The target was a bacterial hydrolase of the HAD (haloacid dehalogenase) family. The site considered here was a mostly helical surface, mixing nonpolar side chains with glutamines and acidic residues.

Target sequence: MMEPQGLIFDCDGTLADSMPIHWRAWEQTCNRHGLKFTEERHYALGGTPSRLIFEILGKEQGVALDPLALSQEKEAAYLLMMPDVKPVEPVIAIAREHRGKLPMAIATGGQRGCIMQLLEHLDISDWFDALVTSEDVENPKPAPDTFLLAAEKIGVAPECCRAYEDTNLGMQAIRAAGMEAIDVRKIPGMLPTREEA

The starting binder was a 114-residue nanobody: QVQLVETGGGLVQPGGSLRLSCTASGFTLSSYNVTWYRQAPGKQRELVAVILEGTGITNYTDSVRGRFTISRDNTKNMVYLQMNSLKPEDTAVYYCNVGLRTSWGQGTQVTVSS

Backbone model:
């Protein structure tokens, strides 16, 4: 791979250690509505829009539910807990090192409003030249759409981008976009937090 | 210039009520999740209530649930926090926020004291 001309970061689980907090919101919401959903499955479906996950759960468990309404309930619960989210310091360090040197973008499966508040909470809102969310594209991860649009918005050809992800679906999306793929779970000294001990 | 202005604070007895207002200039509040925070003297700012963009779904921290109500009036570009059954521990400066880099206002003081 040539040296990158642009950097593209996922947010949840990549820049922000938010997956445990999202799990608390999922657990709370699913328990309230009698839906079974495991922490293991939450991590396995990382990168999937919340509405689609509720569609899957309703279909599997034979429960009539409103996936959009439940997704919004879960996101409201997450937003109340979002101040507890910590940065993923090794990934933040990479972004900080390239700030002002390379164009940088975010490509996320999250919702724009929640991601904007998360970036403000982490004090990194002005580090990125573009923010692409699942709302901006037709096909979510593992489709390449969010990464391709992010590359377009920072003016860098996909093959000249290096992209960072923490999920299997996200890694598939980066590879489908034709970009150099960095799995942040494999960075030395870095492990995703799956469970609070 | 993006600005949020909080109003409606004051001195009130325990059990009383106040309605706080959040007014935005330079942007449309309905395009953002709007969050009320509060900060008591010597403490970190803590989240109180949130209203989501679009649908207006709301949520509250446990300490205010059932007592506080967040609402939105899009025609006036305003968000409100109705605070009922106020307690001395609700004493704080209250802020609204939309996650913009410079969106913090001056806040409005609420003091609950007999």
């Amino acid at each position: 791979m040539m040296e990158p001309q642009g950097l593209i970061f996922d947010c949840d689980g990549t820049l922000a250690d938010s997956m445990p907090i999202h799990w608390r919101a999922w657990e709370q919401t699913c328990n309230r509505h009698g839906l079974k959903f495991t922490e293991e499955r939450h991590y396995a479906l990382g990168g999937t829009p919340s509405r689609l996950i509720f569609e899957i759960l309703g279909k599997e468990q034979g429960v009539a539910l409103d996936p959009l309404a439940l997704s919004q309930e879960k996101e409201a619960a997450y937003l109340l807990m979002m101040p507890d989210v910590k940065p993923v310091e090794p990934v933040i360090a990479i972004a900080r090192e390239h700030r002002g040197k390379l164009p940088m973008a975010i490509a996320t499966g999250g919702q724009r409003g929640c991601i904007m508040q998360l970036l403000e909470h982490l004090d990194i809102s002005d580090w990125f030249d573009a923010l692409v969310t699942s709302e901006d594209v037709e096909n979510p991860k593992p489709a390449p759409d969010t990464f391709l649009l992010a590359a377009e918005k920072i003016g860098v050809a996909p093959e000249c981008c290096r992209a960072y992800e923490d999920t299997n679906l996200g890694m598939q999306a980066i590879r489908a976009a034709g970009m150099e793929a960095i799995d942040v779970r494999k960075i030395p000294g870095m492990l995703p937090t799956r469970e609070e001990a | 210039q993006v600005q949020l202005v909080e109003t409606g604070g004051g001195l009130v007895q325990p059990g009383g009520s106040l309605r706080l207002s959040c007014t935005a200039s330079g942007f449309t509040l309905s395009s953002y999740n709007v969050t009320w925070y509060r900060q008591a003297p010597g403490k970190q700012r803590e989240l109180v209530a949130v209203i989501l963009e679009g649908t207006g779904i709301t949520n509250y921290t446990d300490s205010v649930r059932g007592r506080f109500t967040i609402s939105r009036d899009n025609t006036k570009n305003m968000v409100y926090l109705q605070m009922n059954s106020l307690k001395p521990e609700d004493t704080a400066v209250y802020y609204c926020n939309v996650g913009l880099r410079t969106s913090w206002g001056q806040g409005t003081q609420v003091t609950v004291s007999s």

All structures and binding outcomes were computed, and none was measured. Each step made one or two substitutions in the parent sequence, meaning the best design so far. Numbering ran sequentially along each chain, without an antibody scheme; CDR1, CDR2 and CDR3 denote the nanobody's variable loops.

## Step 1: N33->D and L52->I

The starting nanobody had no reliable placement on the target, so neither N33 in CDR1 nor L52 in CDR2 had assignable contacts. With N33->D and L52->I, predicted binding weakened. The variant could not be placed either, leaving the effects of the added charge and altered branching unexplained.

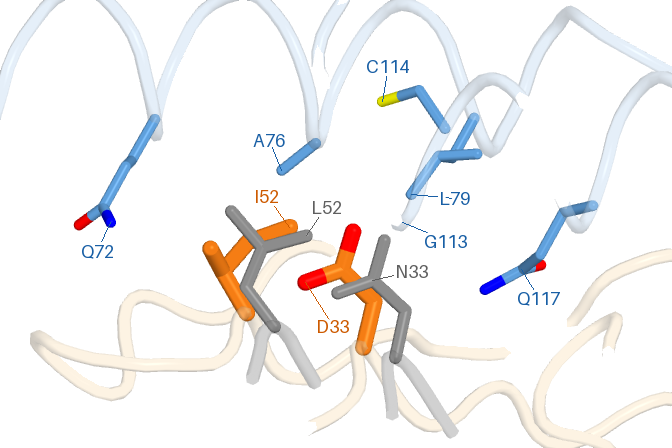
N33->D and L52->I near target Q72, A76, L79 and Q117, with old side chains gray, new ones orange and target residues blue. Here and below, any dashes link polar atoms that lie close in one sampled model; only those that persist from model to model count as bonds in the text.

## Step 2: I57->V

I57->V shortened a CDR2 side chain whose contacts were likewise unknown. The variant's predicted affinity came out far ahead of the parent sequence. A well-defined complex emerged, with V57 resting against target Q72. The smaller side chain may have let the loop settle against the helix, and V57 was carried forward.

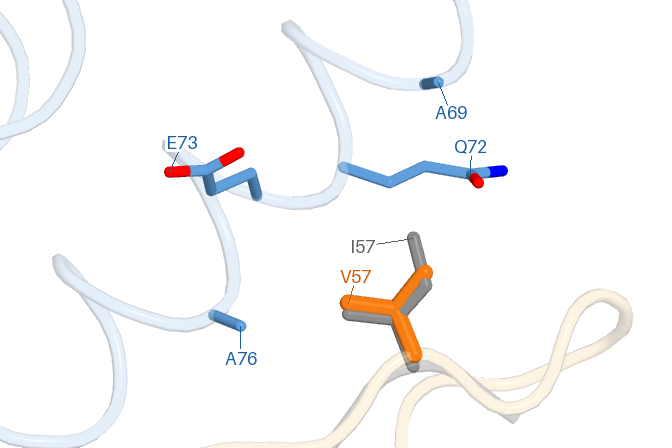
I57->V with target A69, Q72, E73 and A76.

## Step 3: V98->Y

V98->Y put an aromatic ring in CDR3, where valine had only grazed target Q117. The variant was predicted to bind far less strongly than the parent sequence. It lost its defined placement, suggesting that this position had little room for a ring.

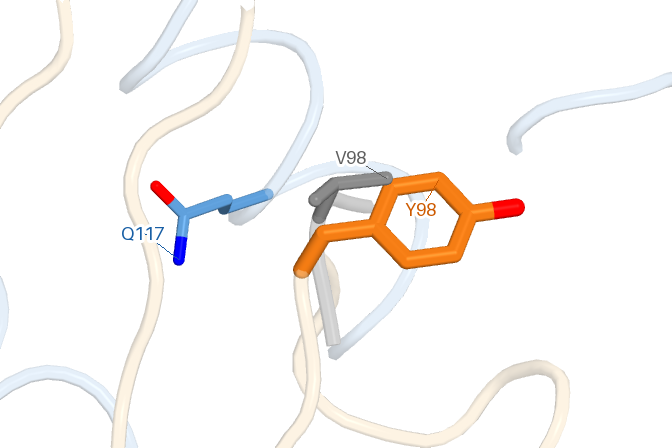
V98->Y with target Q117.

## Step 4: N33->H and R101->K

N33->H changed a CDR1 residue lying against target L79, while R101->K changed a CDR3 residue touching target D126. The modelled complex was much tighter than with the parent sequence, and both substitutions were kept.

H33 retained target L79, reached G113 and C114, and hydrogen-bonded to Q111, with a backbone hydrogen bond to Q117 as well. K101 formed salt bridges with target D123 and D126 and a backbone hydrogen bond to E120, while binder G99 lost its own bond to E120. Histidine's polar ring plausibly suited a partly nonpolar patch, and lysine an acidic one, but their contributions were not separated.

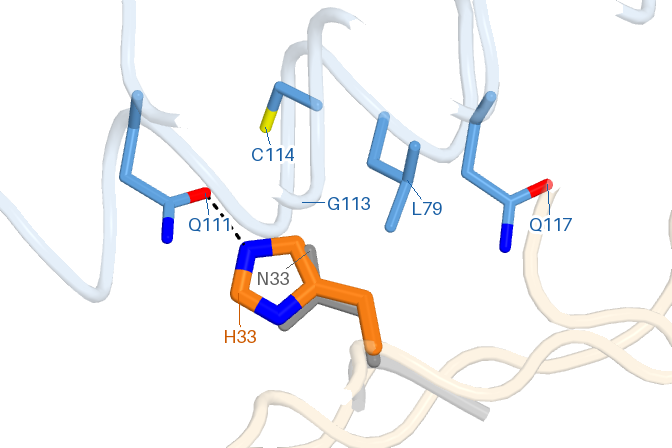
N33->H with target L79, Q111, G113, C114 and Q117.

## Step 5: N59->F and L100->M

In CDR2, N59 lay against target A76 and L80; in CDR3, L100 touched target M116. Following N59->F and L100->M, the complex showed severely impaired predicted binding. No reliable arrangement remained. Phenylalanine may have been too bulky despite its nonpolar neighbors, although the more flexible methionine could also have been responsible.

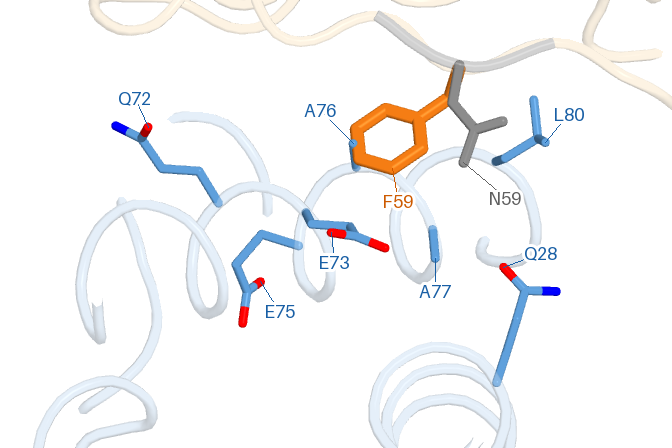
N59->F, laid onto the earlier design's pose, with nearby target residues including A76, A77 and L80.

## Step 6: V34->T

V34->T introduced a hydroxyl at a CDR1 position with no persistent target contact. Predicted binding stayed about where it was. Threonine, similar in shape to valine, also made no lasting contact, and the parent sequence was retained.

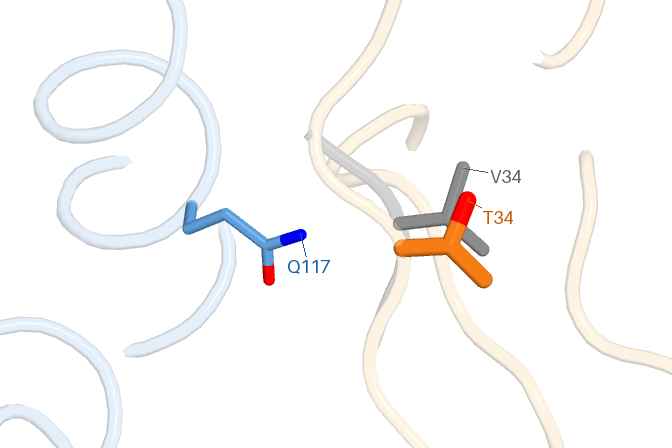
V34->T with target Q117.

## Step 7: S30->N

S30->N replaced another CDR1 residue that did not steadily engage the target. Computed binding was essentially unchanged. Asparagine found no partner either, which probably explained the indifference, and the substitution was not adopted at this step.

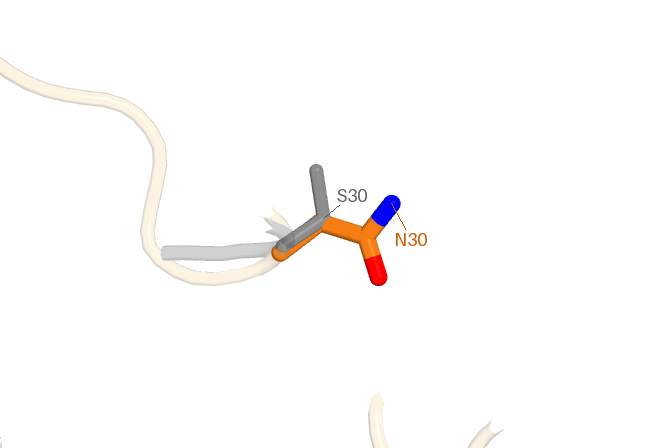
S30->N, with no target residue close enough to be drawn.

## Step 8: T55->E and N59->Q

T55->E and N59->Q lengthened two CDR2 side chains. T55 had touched and hydrogen-bonded to target Q72, and N59 had met target A76 and L80. Predicted affinity came out far behind the parent sequence.

E55 only brushed target Q72, and Q59 kept target A76 but lost L80. The reduced contact, or an added negative charge near a generally acidic target, could have accounted for the decline.

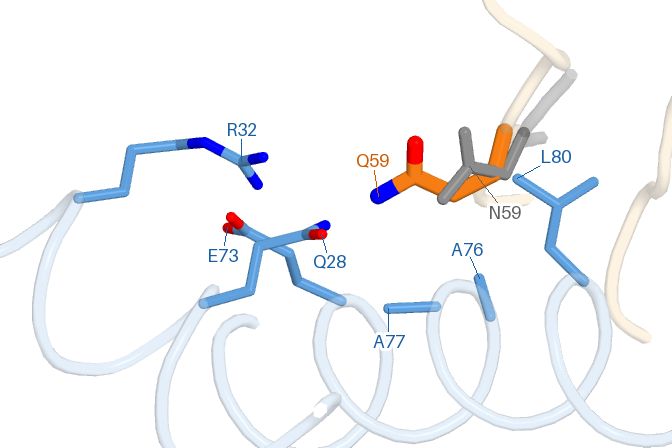
N59->Q with target residues including E73, A76, A77 and L80.

## Step 9: T35->I and N97->E

T35->I altered a CDR1 contact with target L79, and N97->E altered a CDR3 residue with a backbone hydrogen bond to target Q117. The variant was expected to bind much less strongly than the parent sequence.

I35 touched target Q117 instead of L79. E97 hydrogen-bonded to target Q117 but brought its carboxylate close to target E120. Charge repulsion and the lost leucine contact were both plausible costs.

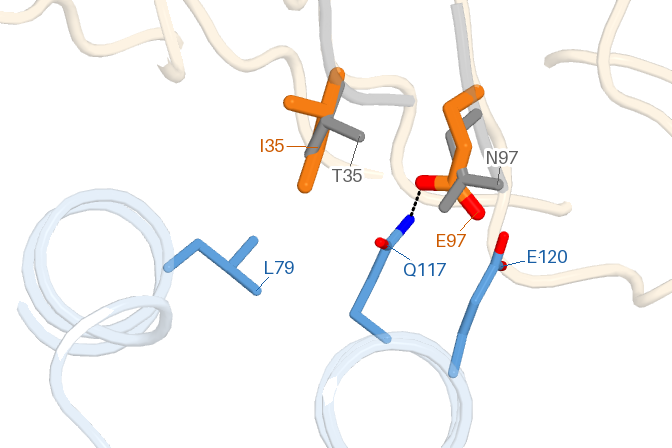
T35->I and N97->E with target L79, Q117 and E120.

## Step 10: L52->W

L52->W enlarged a CDR2 residue that sat against target Q72 and A76. The modelled complex was far looser than with the parent sequence.

Tryptophan actually touched more of the target, adding E75, L79 and C114. Elsewhere, binder Y37 gained a hydrogen bond to target Q117, binder R45 a salt bridge with target E120, and binder T55 a contact with target L68. However, binder H33 lost its contact with target L79 and its hydrogen bond to Q111, and binder Y32 lost target M116. The large ring apparently rearranged the interface, displacing interactions worth more than those it created.

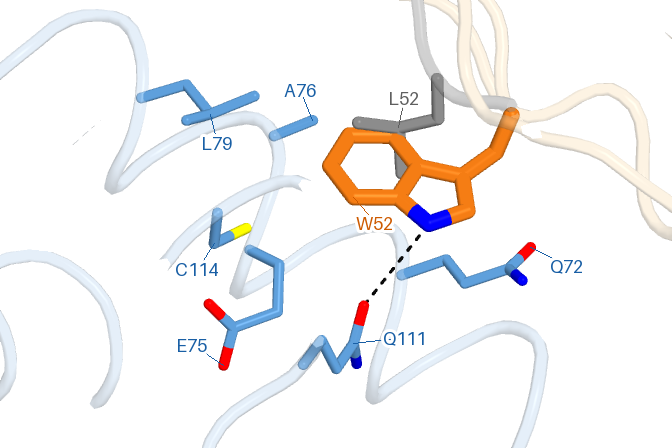
L52->W with target Q72, E75, A76, L79, Q111 and C114.

## Step 11: T35->W

T35->W replaced the small CDR1 residue beside target L79. Following this substitution, predicted binding was greatly impaired. The nanobody could no longer be placed reliably, probably because a space suited to threonine could not hold an indole ring.

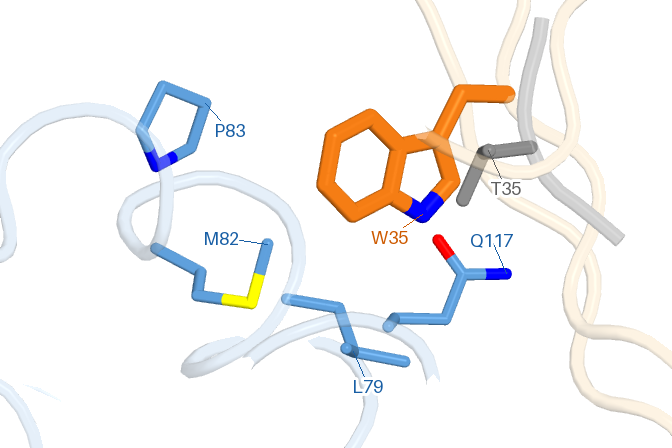
T35->W with target L79, M82, P83 and Q117.

## Step 12: V98->Y and G99->D

V98->Y and G99->D changed adjacent CDR3 residues that lightly touched target M116 and Q117, with G99 also skimming target E120. Predicted binding went sharply down, and no defined complex remained. Tyrosine alone had done as much in step 3, so any further penalty from placing aspartate near target E120 could not be established.

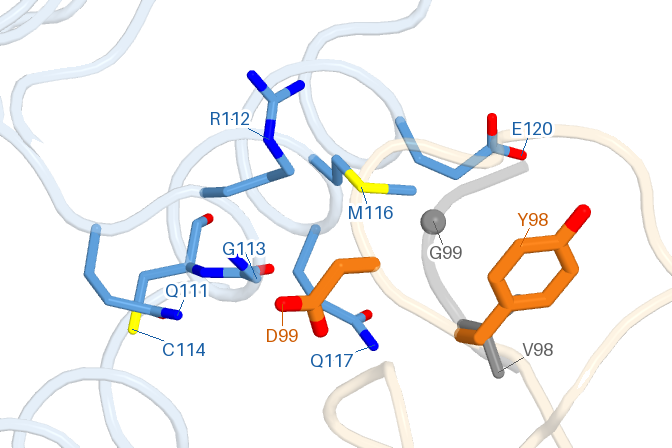
V98->Y and G99->D, laid onto the earlier design's pose, with target residues including M116, Q117 and E120.

## Step 13: V50->W and G99->I

V50->W enlarged a CDR2 residue nestled against target A76, L79 and L80, while G99->I added a branched side chain beside target M116, Q117 and E120. Computed binding weakened greatly relative to the parent sequence. The variant had no dependable placement, and crowding at either position could have kept the surfaces apart.

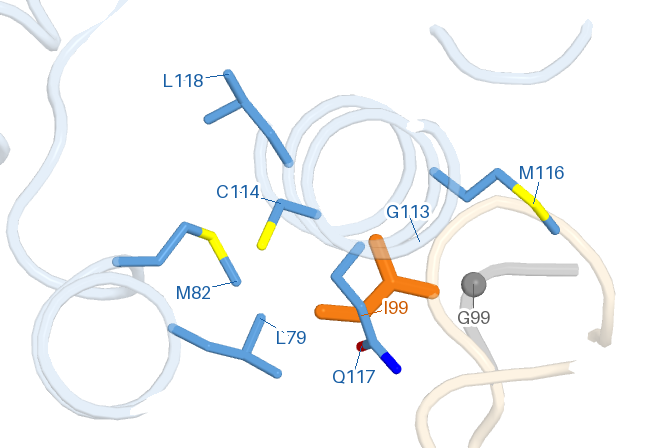
G99->I, laid onto the earlier design's pose, with target residues including G113, M116 and Q117.

## Step 14: V50->L and K101->Y

V50->L made a smaller enlargement against target A76, L79 and L80, and K101->Y removed the charge paired with target D123 and D126. Predicted affinity fell far behind the parent sequence. With no trustworthy complex to inspect, a poor leucine fit could not be distinguished from the effect of putting a neutral aromatic ring at 101.

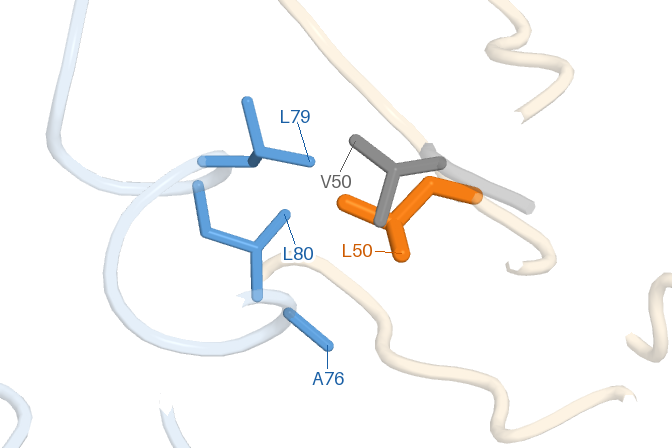
V50->L with target A76, L79 and L80.

## Step 15: T55->S and K101->R

T55->S trimmed the residue hydrogen-bonded to target Q72, and K101->R restored arginine where lysine had engaged target E120, D123 and D126. The variant was predicted to bind about as strongly as the parent sequence, which was retained.

S55 only grazed target Q72, and R101 only grazed target E120, without the salt bridges. Binder L52 gained target E75, and binder N97 replaced framework W104 in hydrogen-bonding to target E120. These shifts may have compensated. The result also hinted that H33 had mattered more than K101 in step 4.

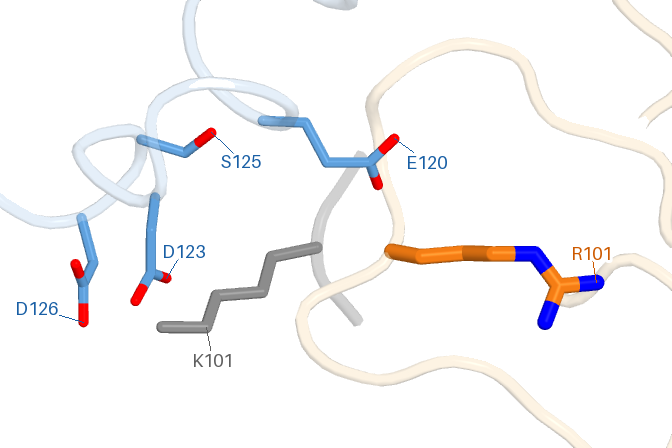
K101->R with target E120, D123, S125 and D126.

## Step 16: T35->W and N97->S

T35->W, beside target L79, was paired with N97->S, which shortened the residue making a backbone hydrogen bond to target Q117. The complex was predicted to be much looser than with the parent sequence, and it had no settled geometry. Serine evidently did not rescue the tryptophan of step 11, and its own effect remained unknown.

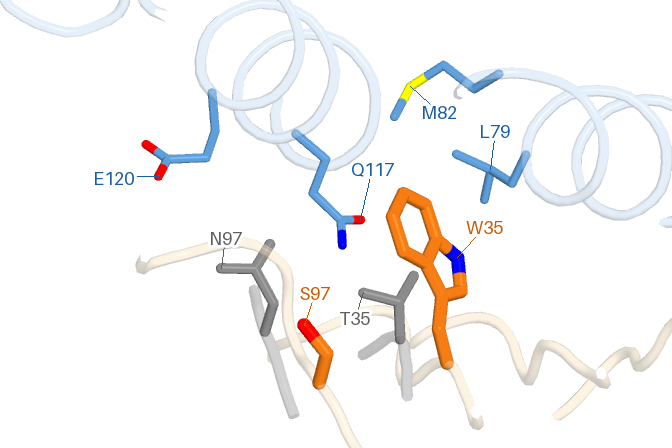
T35->W and N97->S with target L79, M82, Q117 and E120.

## Step 17: T55->K and G99->A

Binder T55 hydrogen-bonded to target Q72, while G99 lightly touched target M116, Q117 and E120. Following T55->K and G99->A, modelled binding was roughly unchanged, and neither was kept.

K55 scarcely reached target Q72, whereas A99 made fuller contact with glycine's former neighbors. Binder N97 gained a hydrogen bond to target E120, binder E53 was no longer close to the like-charged target E135, and K101 lost its salt bridges. Gains and losses may have cancelled. Position 99 appeared to have room for at least a methyl group.

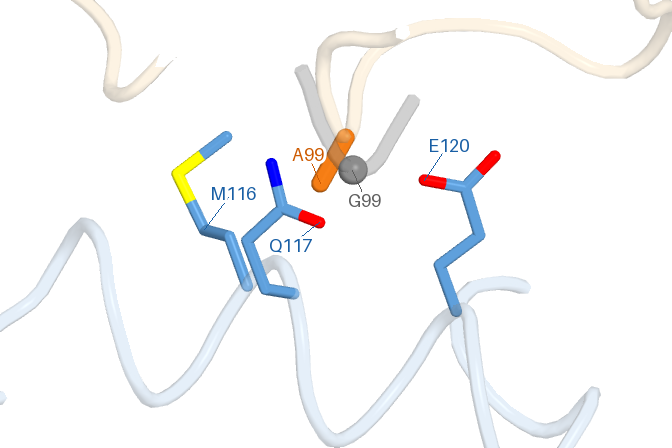
G99->A with target M116, Q117 and E120.

## Step 18: S30->N and G56->D

S30->N in CDR1 and G56->D in CDR2 replaced residues without lasting target contacts. Predicted binding went up, and both were carried forward.

Neither new residue engaged the target steadily, and binder T55 lost its contact and hydrogen bond with target Q72, so the contacts did not explain the gain. Because S30->N alone had made little difference to the same parent sequence, G56->D was the likely contributor, alone or together with N30, perhaps through a change in loop shape.

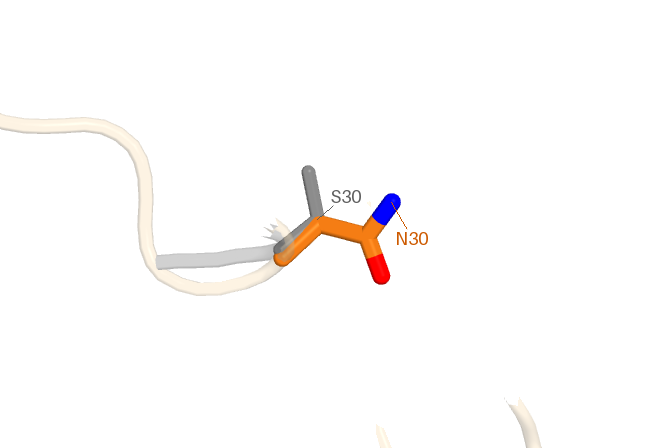
S30->N, with no target residue near enough to show.

## What the predictions favored

The best design came from step 18 and carried S30->N, N33->H, G56->D, I57->V and R101->K. Its interface was confidently modelled, and its predicted binding was far better than at the start.

Final sequence: QVQLVETGGGLVQPGGSLRLSCTASGFTLNSYHVTWYRQAPGKQRELVAVILEGTDVTNYTDSVRGRFTISRDNTKNMVYLQMNSLKPEDTAVYYCNVGLKTSWGQGTQVTVSS

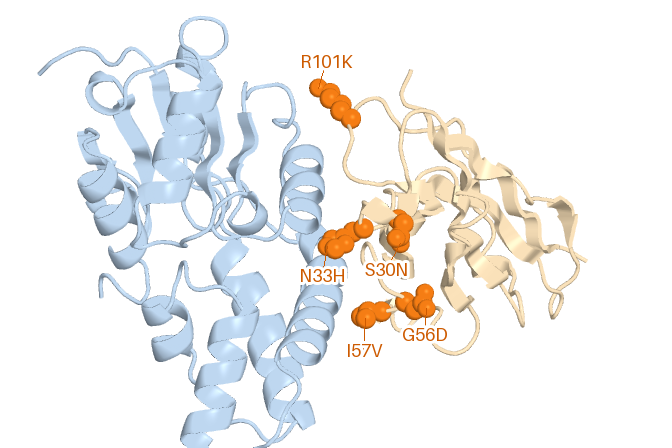
The whole final complex, with the target pale blue, the binder pale orange and side chains that differ from the start as orange spheres.

The predictions favored compact side chains along the target helix from Q72 to L80. Binder T35, V50, L52, V57 and N59 covered this surface, supported by framework L47 and T61. Valine at 57 was the clearest individual gain. At 33, the favored residue was histidine, whose polar ring linked target L79 to the Q111–Q117 region.

Around the other main helix, binder Y32 and L100 supplied nonpolar contact with target M116, N97 and W104 hydrogen-bonded to target E120, and K101 paired with target D126. Either lysine or arginine appeared acceptable at 101, and the salt bridges seemed dispensable. In paired substitutions, binder position 55 tolerated serine or lysine and 99 tolerated alanine, while aspartate at 56 was favored without steady contact.

The main thing to avoid was added bulk: tryptophan at binder position 35 or 52 and tyrosine at 98 each sharply reduced predicted binding. Larger residues at 50 and 59, isoleucine at 99, and acidic residues at 55, 97 and 99 were also suspect, though tested only in pairs. Overall, the predictions favored a close fit that preserved the H33 interactions over larger side chains that merely touched more of the target.